Editing a nanobody against a Clostridioides BglG family antiterminator

The target is a BglG family transcription antiterminator from Clostridioides, or possibly one domain of it: MHKRLLTLFKLLNESDDKITCKALSNHLKVSERTIRNDITSINGTLEKNGAIIKIKKGEGYYIDILNLALYQQYLALISDDIMDSSEIPDSPIERNQYILKYILYNNTYIKLEDLANSLYVSKFTILNDIKRIKPILLKYNLILVSKPYYGVKIEGKEIDIPFSYTPLTLHQILSCESHGSPTHE

The starting binder is a 122-residue nanobody: QVQLQESGGGLVQPGGSLRLSCAASGFTFSDYSPYWVRQAPGEGREWVSVISRRGGTTYYADSVKGRFTIARDNVKNTLYLLMDSLKSDDTAVYYCAAFRFNPEDFTPEDHWGQGTQVTVSS

Co-folded model of the target and the binder:
């Protein structure tokens, strides 16, 4: 599975230690044979991009970086794919926080169909989530602009195309969203 | 049918500025992470800059960080590279490219332009 391969790569890339096949199998809820096949698939791409996943007997898998510049380029190229492979939200509150974070982080229009596909929900569900998010953004003087065929984007006087948010500011917005059910107007 | 076309290259003095453009056609530009690579005479290709698929994050090679700015416009299907404080070491052919994972088999899918020459000389 595409998302499983990206999740497996992310686990290895973010780990300081080697990870055993069994630990990966348990985390991803697939067989050890599947993990080995997944590693082979990932290596088919990594070898062209300056790295290779190796196994050290008794310790597990790790990424061996052979060309740092080429690997750094690769990580940059796949940055949004890695973000999209993050754990799928299980609840409406978690989904709303994910959508809010995603929209705040990006500086371009986001199609609602793409969100629905990524989160495994209907477009109708995403539309309802957007209705809940709009009043939260207004509290921070941000407006969610919708354009046919392009999707939604954040605009506002205090926003410098999503990169202006600090971790503290983003936390404040996300904490407000998780406050509970908004008053319907 | 798929096409990336660079423009804006040319001769410029050291310390000068130049803006490269890359027009995309024949594919869904917003599905890709576009990037710039350069090749100096007698050298291999060196990556320059990447902008993420959705445009939220920009990345730069150490050799250009602080001097170059990458941007994209998904409405115009255009990638830009704004180059400031140019040095003779920046002389190269600059290539526009676009990357994604093939949605069916998770393999790299790249489109490449033909390149535009940038020459920094007095």
């Amino acid at each position: 599975m595409h998302k499983r391969l990206l999740t497996l790569f992310k686990l290895l890339n973010e780990s300081d230690d080697k990870i055993t096949c069994k630990a990966l199998s348990n985390h991803l809820k697939v067989s050890e044979r599947t993990i080995r096949n997944d590693i082979t698939s990932i290596n088919g791409t990594l070898e062209k991009n300056g790295a290779i996943i190796k196994i050290k007997k008794g310790e597990g898998y790790y990424i061996d970086i052979l060309n740092l510049a080429l690997y750094q380029q690769y990580l940059a190229l796949i940055s949004d794919d890695i973000m999209d492979s993050s754990e799928i939200p299980d609840s409406p509150i978690e989904r709303n926080q994910y959508i809010l974070k995603y929209i705040l982080y990006n500086n371009t229009y986001i199609k609602l169909e793409d969100l629905a596909n990524s989160l495994y929900v209907s477009k109708f569900t995403i539309l309802n989530d957007i209705k809940r998010i709009k009043p939260i953004l207004l509290k921070y003087n941000l407006i969610l602009v919708s354009k046919p065929y392009y999707g939604v984007k954040i605009e506002g006087k205090e926003i410098d195309i999503p990169f202006s948010y600090t971790p503290l500011t983003l936390h404040q917005i996300l904490s407000c969203e998780s406050h509970g059910s908004p008053t319907h107007e | 049918q798929v096409q990336l076309q660079e423009s804006g290259g040319g001769l410029v003095q050291p310390g000068g500025s130049l803006r490269l453009s890359c027009a995309a056609s024949g594919f869904t530009f917003s599905d890709y992470s576009p990037y710039w690579v350069r090749q100096a005479p007698g050298e291999g290709r060196e990556w320059v800059s990447v902008i993420s698929r959705r445009g939220g994050t920009t990345y730069y090679a150490d050799s250009v960080k602080g001097r170059f700015t990458i941007a994209r416009d998904n409405v115009k299907n255009t990638l830009y590279l704004l180059m400031d404080s140019l040095k003779s070491d920046d002389t190269a052919v600059y290539y526009c490219a676009a990357f994604r994972f093939n949605p069916e088999d998770f393999t790299p899918e790249d489109h490449w332009g033909q390149g535009t020459q940038v020459t920094v000389s007095s």

Residues are numbered sequentially along each chain, not by an antibody scheme. Every structure and outcome here is computed, and nothing comes from a binding measurement.

The site is mostly helical. The binder's Ser33, Tyr35, Val50 and Phe99 gather around target Leu77. On one side, Arg53 and Arg54 of CDR2 meet an acidic patch formed by target Asp80, Asp81 and Asp84. On another, Phe101 and Phe106 of CDR3 cover target His2, Leu5 and Leu6. Each variant is made from, and compared with, the best design so far, called the template.

1. The edits are S52K and F99L. Binder Ser52 grazes target Ser79 and Asp80, while Phe99 rests on target Leu77 and Ile78. The predicted result is a large loss of binding, and the starting design remains the template. The variant cannot be placed reliably, so its contacts are unknown. A long lysine may fit poorly where serine sat, but this pair alone cannot assign the blame.

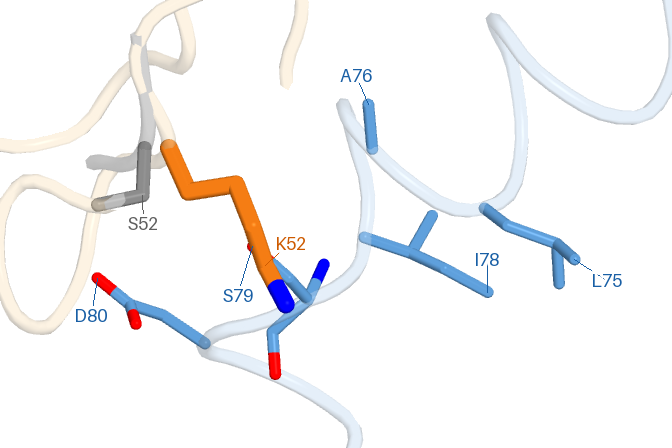
S52K laid onto the template's pose near target Ser79 and Asp80, with the old side chain gray, the new one orange and target residues blue. Here and below, any dashes link polar atoms that lie close in one sampled model; a bond that most other predictions lack is treated as absent in the text.

2. Y59W enlarges a CDR2 tyrosine that lies against target Ala76 and Ser79. In modelled binding, the variant is impaired, and the edit is dropped. No dependable pose emerges. Possibly the broader indole does not fit against these small residues.

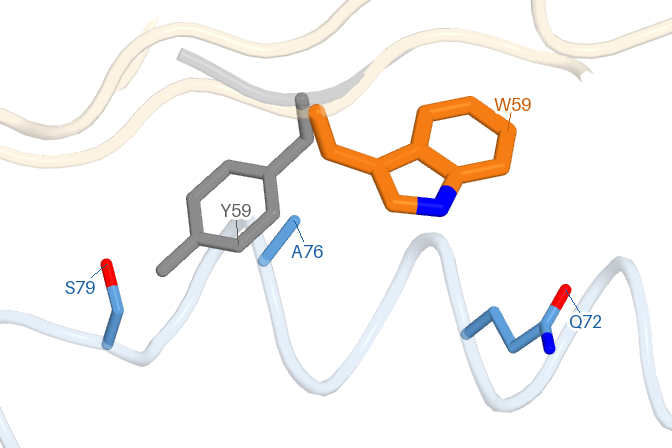
Y59W laid onto the template's pose, with target Gln72, Ala76 and Ser79.

3. G55Y and E104R change two nearly idle positions: Gly55 only brushes target Asn107, and Glu104 has no consistent partner. If both edits are made, the binder is expected to bind better, so this becomes the template. The pose shifts, and Tyr55 lies against target Asp80 and Asp84, hydrogen bonding to both, to Asp80 through its backbone. Arg104 just reaches target His2. The tyrosine's contacts may outweigh salt bridges lost by binder Arg53 and Arg54, although neither edit is tested alone here.

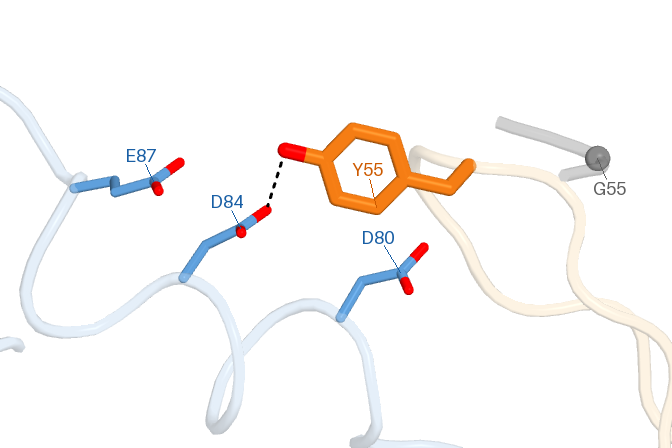
G55Y with target Asp80, Asp84 and Glu87, the old binder laid onto the new pose.

4. Consider Y35R with F106Y. Binder Tyr35 covers target Gln73 and Leu77, and Phe106 covers target His2, Leu5 and Leu6. Predicted affinity is sharply lowered, and neither edit is kept. There is no trustworthy pose to inspect. Both edits bring more polar groups toward leucines, which could be costly if those groups shed water without finding partners.

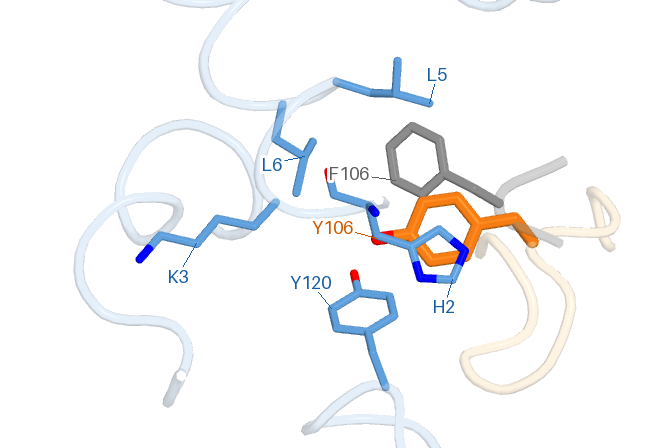
F106Y laid onto the template's pose, with target His2, Leu5 and Leu6.

5. V50L lengthens a CDR2 side chain seated on target Ala76 and Leu77. It is flagged as looser than the template in the prediction, so valine stays. Leu50 touches the same residues, but the binder moves, losing the packing of Ser33 on target Leu77 and of Tyr59 on target Ser79. The extra bulk seems to push its neighbours away.

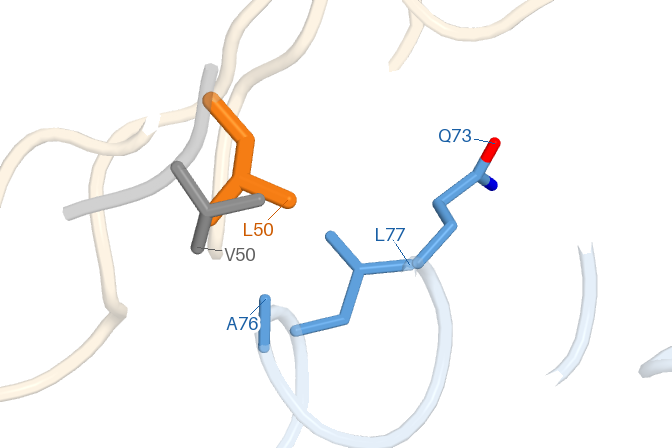
V50L beside target Gln73, Ala76 and Leu77.

6. F99L is now paired with D105Y. Binder Phe99 contacts target Leu77 and Ile78, while Asp105 skims target His2. When the pair is modelled, the complex is stabilized, and both edits enter the template. Leu99 keeps only the Leu77 contact, and the new Tyr105 lightly touches target Leu5. Nearby, binder Phe101 gains packing on target Leu6, and Phe106 on target Thr45 and Leu46. A smaller residue at 99 may let CDR3 settle, though either edit could be responsible.

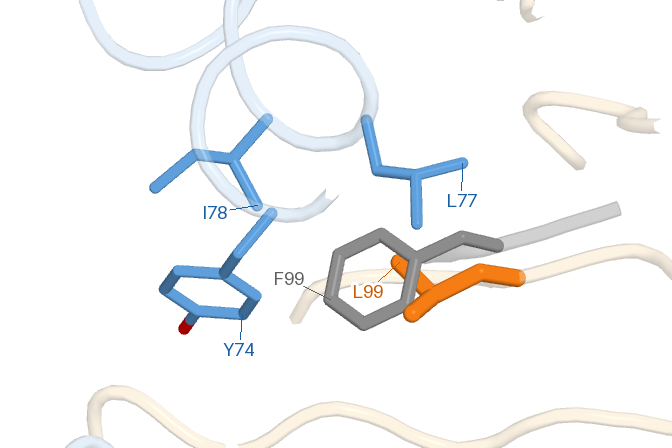
F99L beside target Tyr74, Leu77 and Ile78.

7. Y55L replaces a ring that now lies on target Asp80, Met83 and Asp84 and hydrogen bonds to Asp84. The computed result is a loss of binding relative to the template, which keeps its tyrosine. Leu55 holds only the packing and backbone bond to Asp80, and binder Arg54 loses contacts with target Asp80 and Tyr98. Leucine presumably lacks the reach and polar tip that suit this surface.

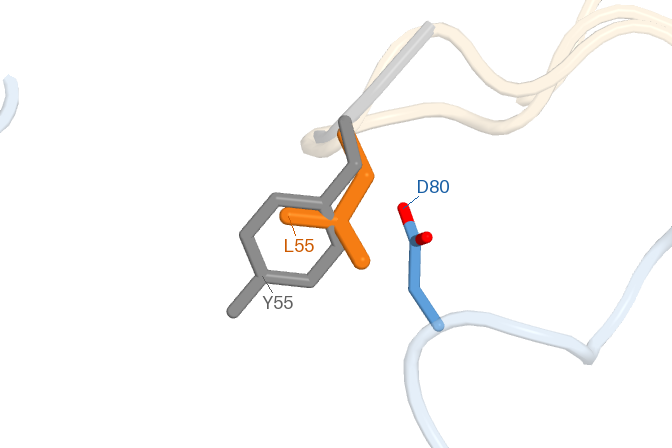
Y55L beside target Asp80, the old binder laid onto the new pose.

8. L99F restores phenylalanine where binder Leu99 touches target Leu77. Binding-wise, the variant is predicted to be impaired, so leucine stays. Phe99 regains target Ile78, but binder Ser33 loses its hydrogen bond to the Leu77 backbone, Phe101 its packing on target Leu6, and Arg54 its bond to target Tyr98. This reversal isolates a benefit of leucine, which apparently leaves room for other contacts. It also casts suspicion on S52K in variant 1.

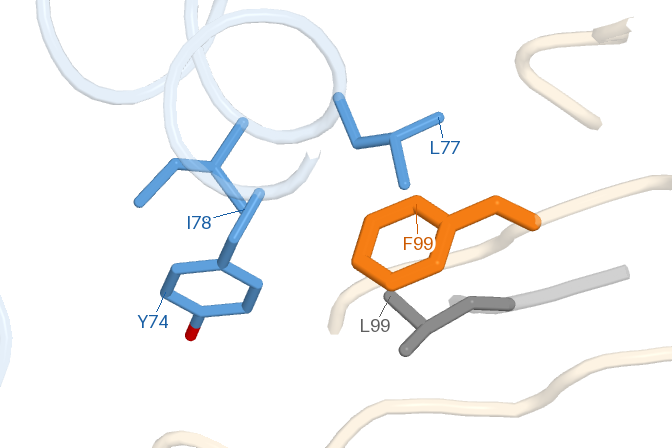
L99F beside target Tyr74, Leu77 and Ile78.

9. N102D puts a negative charge on a CDR3 residue that only grazes target Tyr120. If it is made, the binder is predicted to bind better, and the edit is carried forward. Asp102 remains just as marginal. Binder Arg104 gains packing on target Ile88, while Tyr55 lets go of target Asp84 and Arg54 loses its bond to target Tyr98. These contacts do not readily explain the gain.

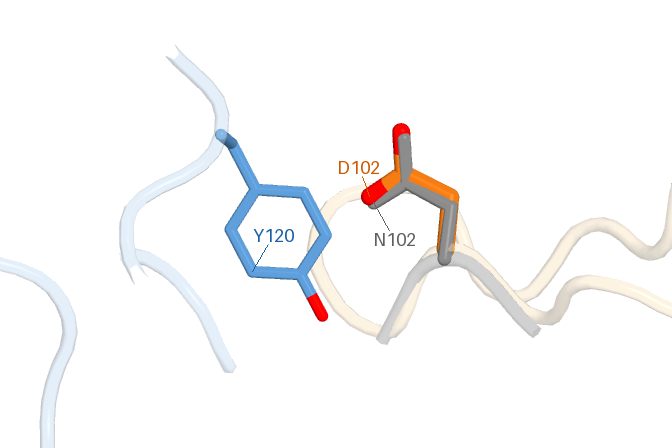
N102D beside target Tyr120.

10. Consider Y55L with R104E. Binder Tyr55 has packing and a backbone bond to target Asp80, and Arg104 lies along target Ile88 and Tyr120. Computed affinity is greatly lowered, and the template stands. In a shifted pose, Leu55 keeps Asp80 and adds target Met83 and Tyr98, but Glu104 merely skims target His2, Lys3 and Leu5. Binder Asp31 loses its bond to target Asn117, and Pro103 its packing on Tyr120. The loss exceeds that of Y55L alone, hinting that Arg104 matters, although the templates differ.

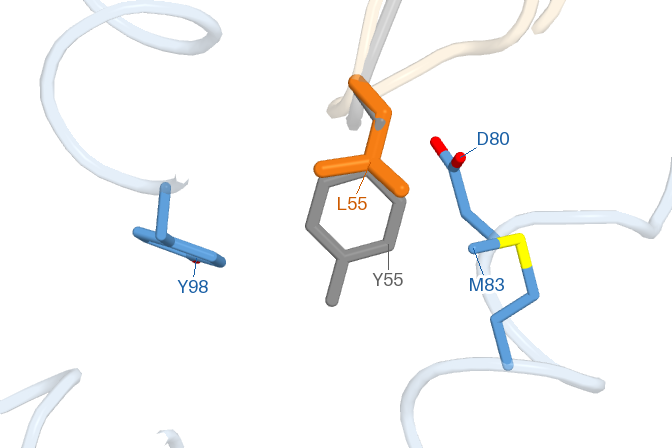
Y55L with target Asp80, Met83 and Tyr98, the old binder laid onto the new pose.

11. Y59H shrinks a ring that rests on target Ala76 and Ser79 and hydrogen bonds to the serine. The prediction flags it as looser than the template, and it is set aside. His59 keeps the bond and the Ala76 contact but no longer packs against Ser79, and binder Pro103 leaves target Tyr120. New CDR1 contacts with target Lys111 and Asp114 do not compensate. Since tryptophan also fares worse, tyrosine's size appears to suit this spot.

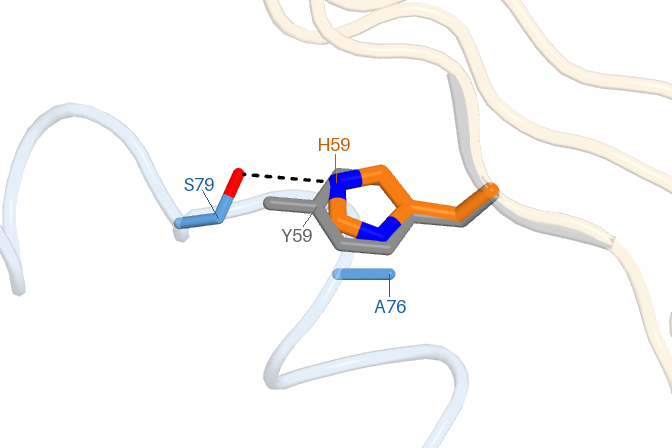
Y59H with target Ala76 and Ser79, the old binder laid onto the new pose.

12. P108D replaces a CDR3 proline that leans on target Thr45. When it is modelled, the complex is stabilized, and the variant becomes the template. Asp108 forms a salt bridge with target Lys48 and hydrogen bonds with target Asn49 and Tyr74. Farther off, binder Thr28 bonds to target Asp114, and framework Val75 meets target Tyr150. The likely reason is that a carboxylate can use a positive charge and hydrogen bond donors that the proline ring cannot.

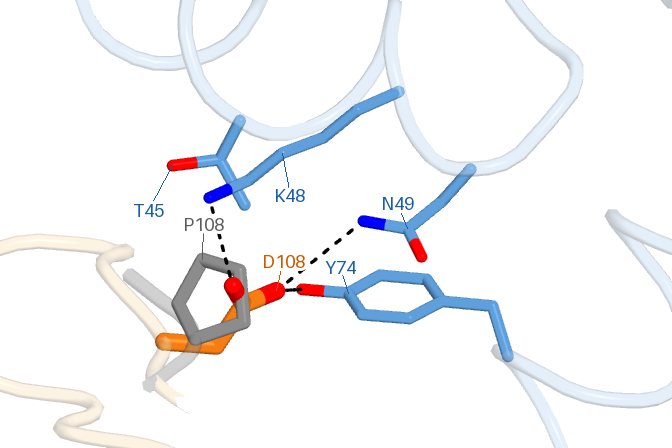
P108D among target Thr45, Lys48, Asn49 and Tyr74.

13. Y55G and D108P restore two starting residues. Binder Tyr55 now touches target Asp80, Lys101 and Tyr105, while Asp108 engages target Lys48, Asn49 and Tyr74. The result for predicted binding is a large loss, so the template is retained. Gly55 has no stable contact, and Pro108 returns to target Thr45. The CDR2 arginines recover their early salt bridges, but binder Tyr35, Trp47 and Ser52 each lose a contact. Removing anchors from two loops probably loosens the interface, with each edit's share unknown.

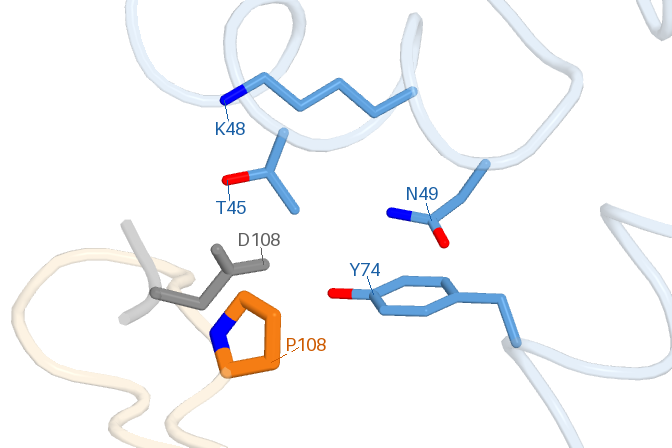
D108P among target Thr45, Lys48, Asn49 and Tyr74.

14. R54Y replaces an arginine that forms a salt bridge with target Asp84, lies against target Asp80, Tyr98 and Tyr102, and makes several hydrogen bonds. In computed binding, the variant is essentially unchanged, and the template keeps arginine. Tyr54 retains only packing and a backbone bond to Asp80, and binder Asp108 loses its bond to target Tyr74. The contacts do not explain this tolerance, though the backbone bond may matter more than the side chain.

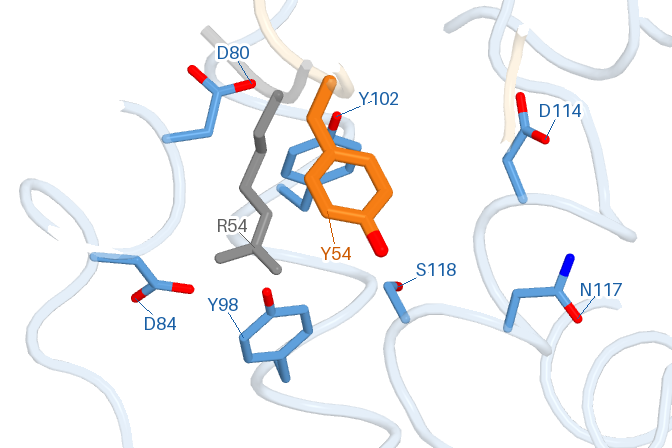
R54Y with target Asp80, Asp84, Tyr98 and Tyr102.

15. Y35V shortens the CDR1 residue that spans target Gln73 and Leu77. If it is made, the binder is expected to bind far worse, so tyrosine stays. Val35 scarcely reaches Gln73, binder Ser33 loses both its packing and its hydrogen bond to Leu77, and Thr28 loses its bond to target Asp114. The ring seems to fill the centre of the interface and support its neighbour, which also fits the loss in the variant carrying Y35R.

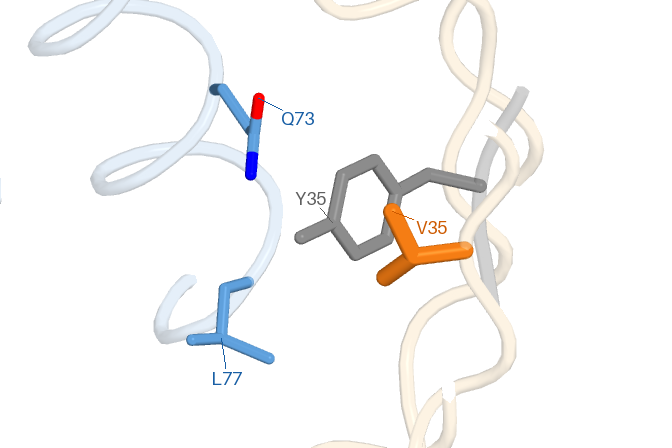
Y35V beside target Gln73 and Leu77.

16. Consider Y55L and R104E again, now with binder Asp108 present. Tyr55 contacts target Asp80, Lys101 and Tyr105, and Arg104 contacts target Ile88 and Tyr120. Predicted affinity is lowered, and neither edit is adopted. The binder shifts: Leu55 keeps Asp80 and Lys101 but misses target Tyr105, while Glu104 trades the arginine's packing for a hydrogen bond to the backbone of target Lys3. Binder Thr28 and Val75 also lose contacts. One new bond apparently cannot repay what is given up.

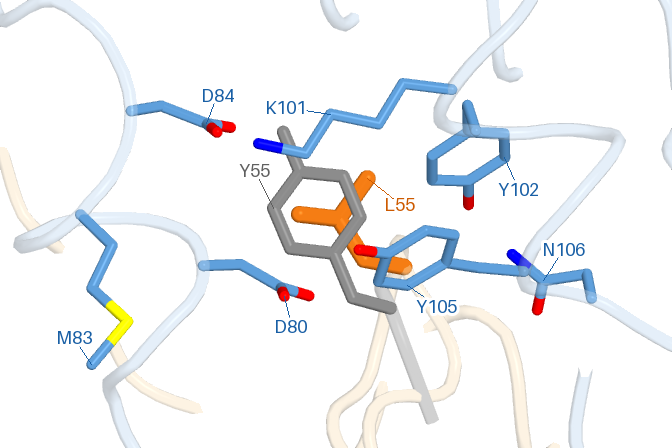
Y55L with target Asp80, Met83, Lys101 and Tyr105.

17. P103Q and T107Q place two glutamines in CDR3. Pro103 sits on target Lys3 and Leu6, and Thr107 brushes target Thr45. The pair is flagged as looser in the model, and the template is unchanged. Gln103 keeps only Leu6, Gln107 still hardly meets Thr45, and binder Val75 parts from target Tyr150. Proline's rigidity may help shape the loop, but the two edits are not separated.

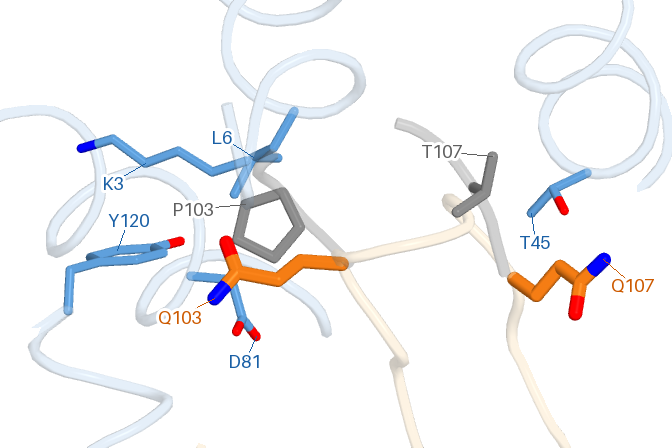
P103Q and T107Q with target Lys3, Leu6 and Thr45.

The best design overall is variant 12, which carries G55Y, F99L, N102D, E104R, D105Y and P108D and is predicted to bind far better than the start, with a confidently modelled interface. Its sequence is: QVQLQESGGGLVQPGGSLRLSCAASGFTFSDYSPYWVRQAPGEGREWVSVISRRYGTTYYADSVKGRFTIARDNVKNTLYLLMDSLKSDDTAVYYCAALRFDPRYFTDEDHWGQGTQVTVSS

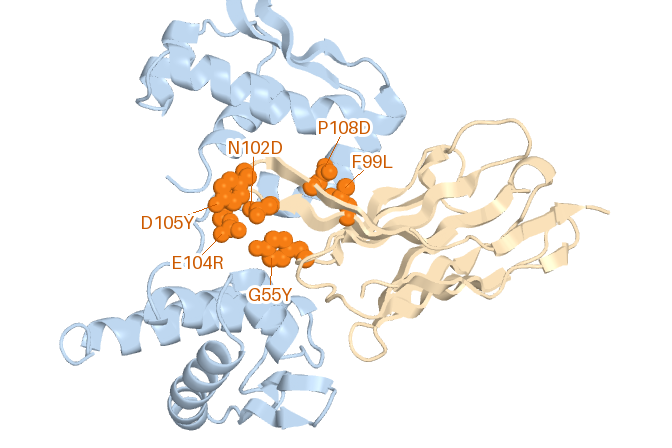
The whole final complex, with the target pale blue, the binder pale orange and the side chains that differ from the start as orange spheres.

What the predictions favor at the centre of this site is a close fit around target Leu77. The binder supplies it with a tyrosine ring at 35, a hydrogen bonding Ser33 and modest aliphatic side chains, valine at 50 and leucine at 99. Alongside, tyrosine at 59 suits target Ala76 and Ser79 better than tryptophan or histidine does. Binder Phe101, Pro103 and Phe106 cover the nonpolar patch around target Leu6, though none is tested alone.

Around that core, the predictions favor CDR2 backbone bonds to target Asp80, tyrosine at binder position 55, and aspartate at 108 facing target Lys48, Asn49 and Tyr74. Binder Asp102 helps for unclear reasons, and position 54 accepts either arginine or tyrosine. The binder's Arg104 and Tyr105 are retained, but their support comes only from paired edits.

The predictions argue against adding bulk at binder positions 50 or 99 and against trimming the rings at 35 or 55. With less certainty, they also disfavor lysine at 52, arginine at 35 and glutamate at 104. On this target, a side chain that keeps or adds contacts of its own can still lower predicted affinity when its neighbours lose theirs.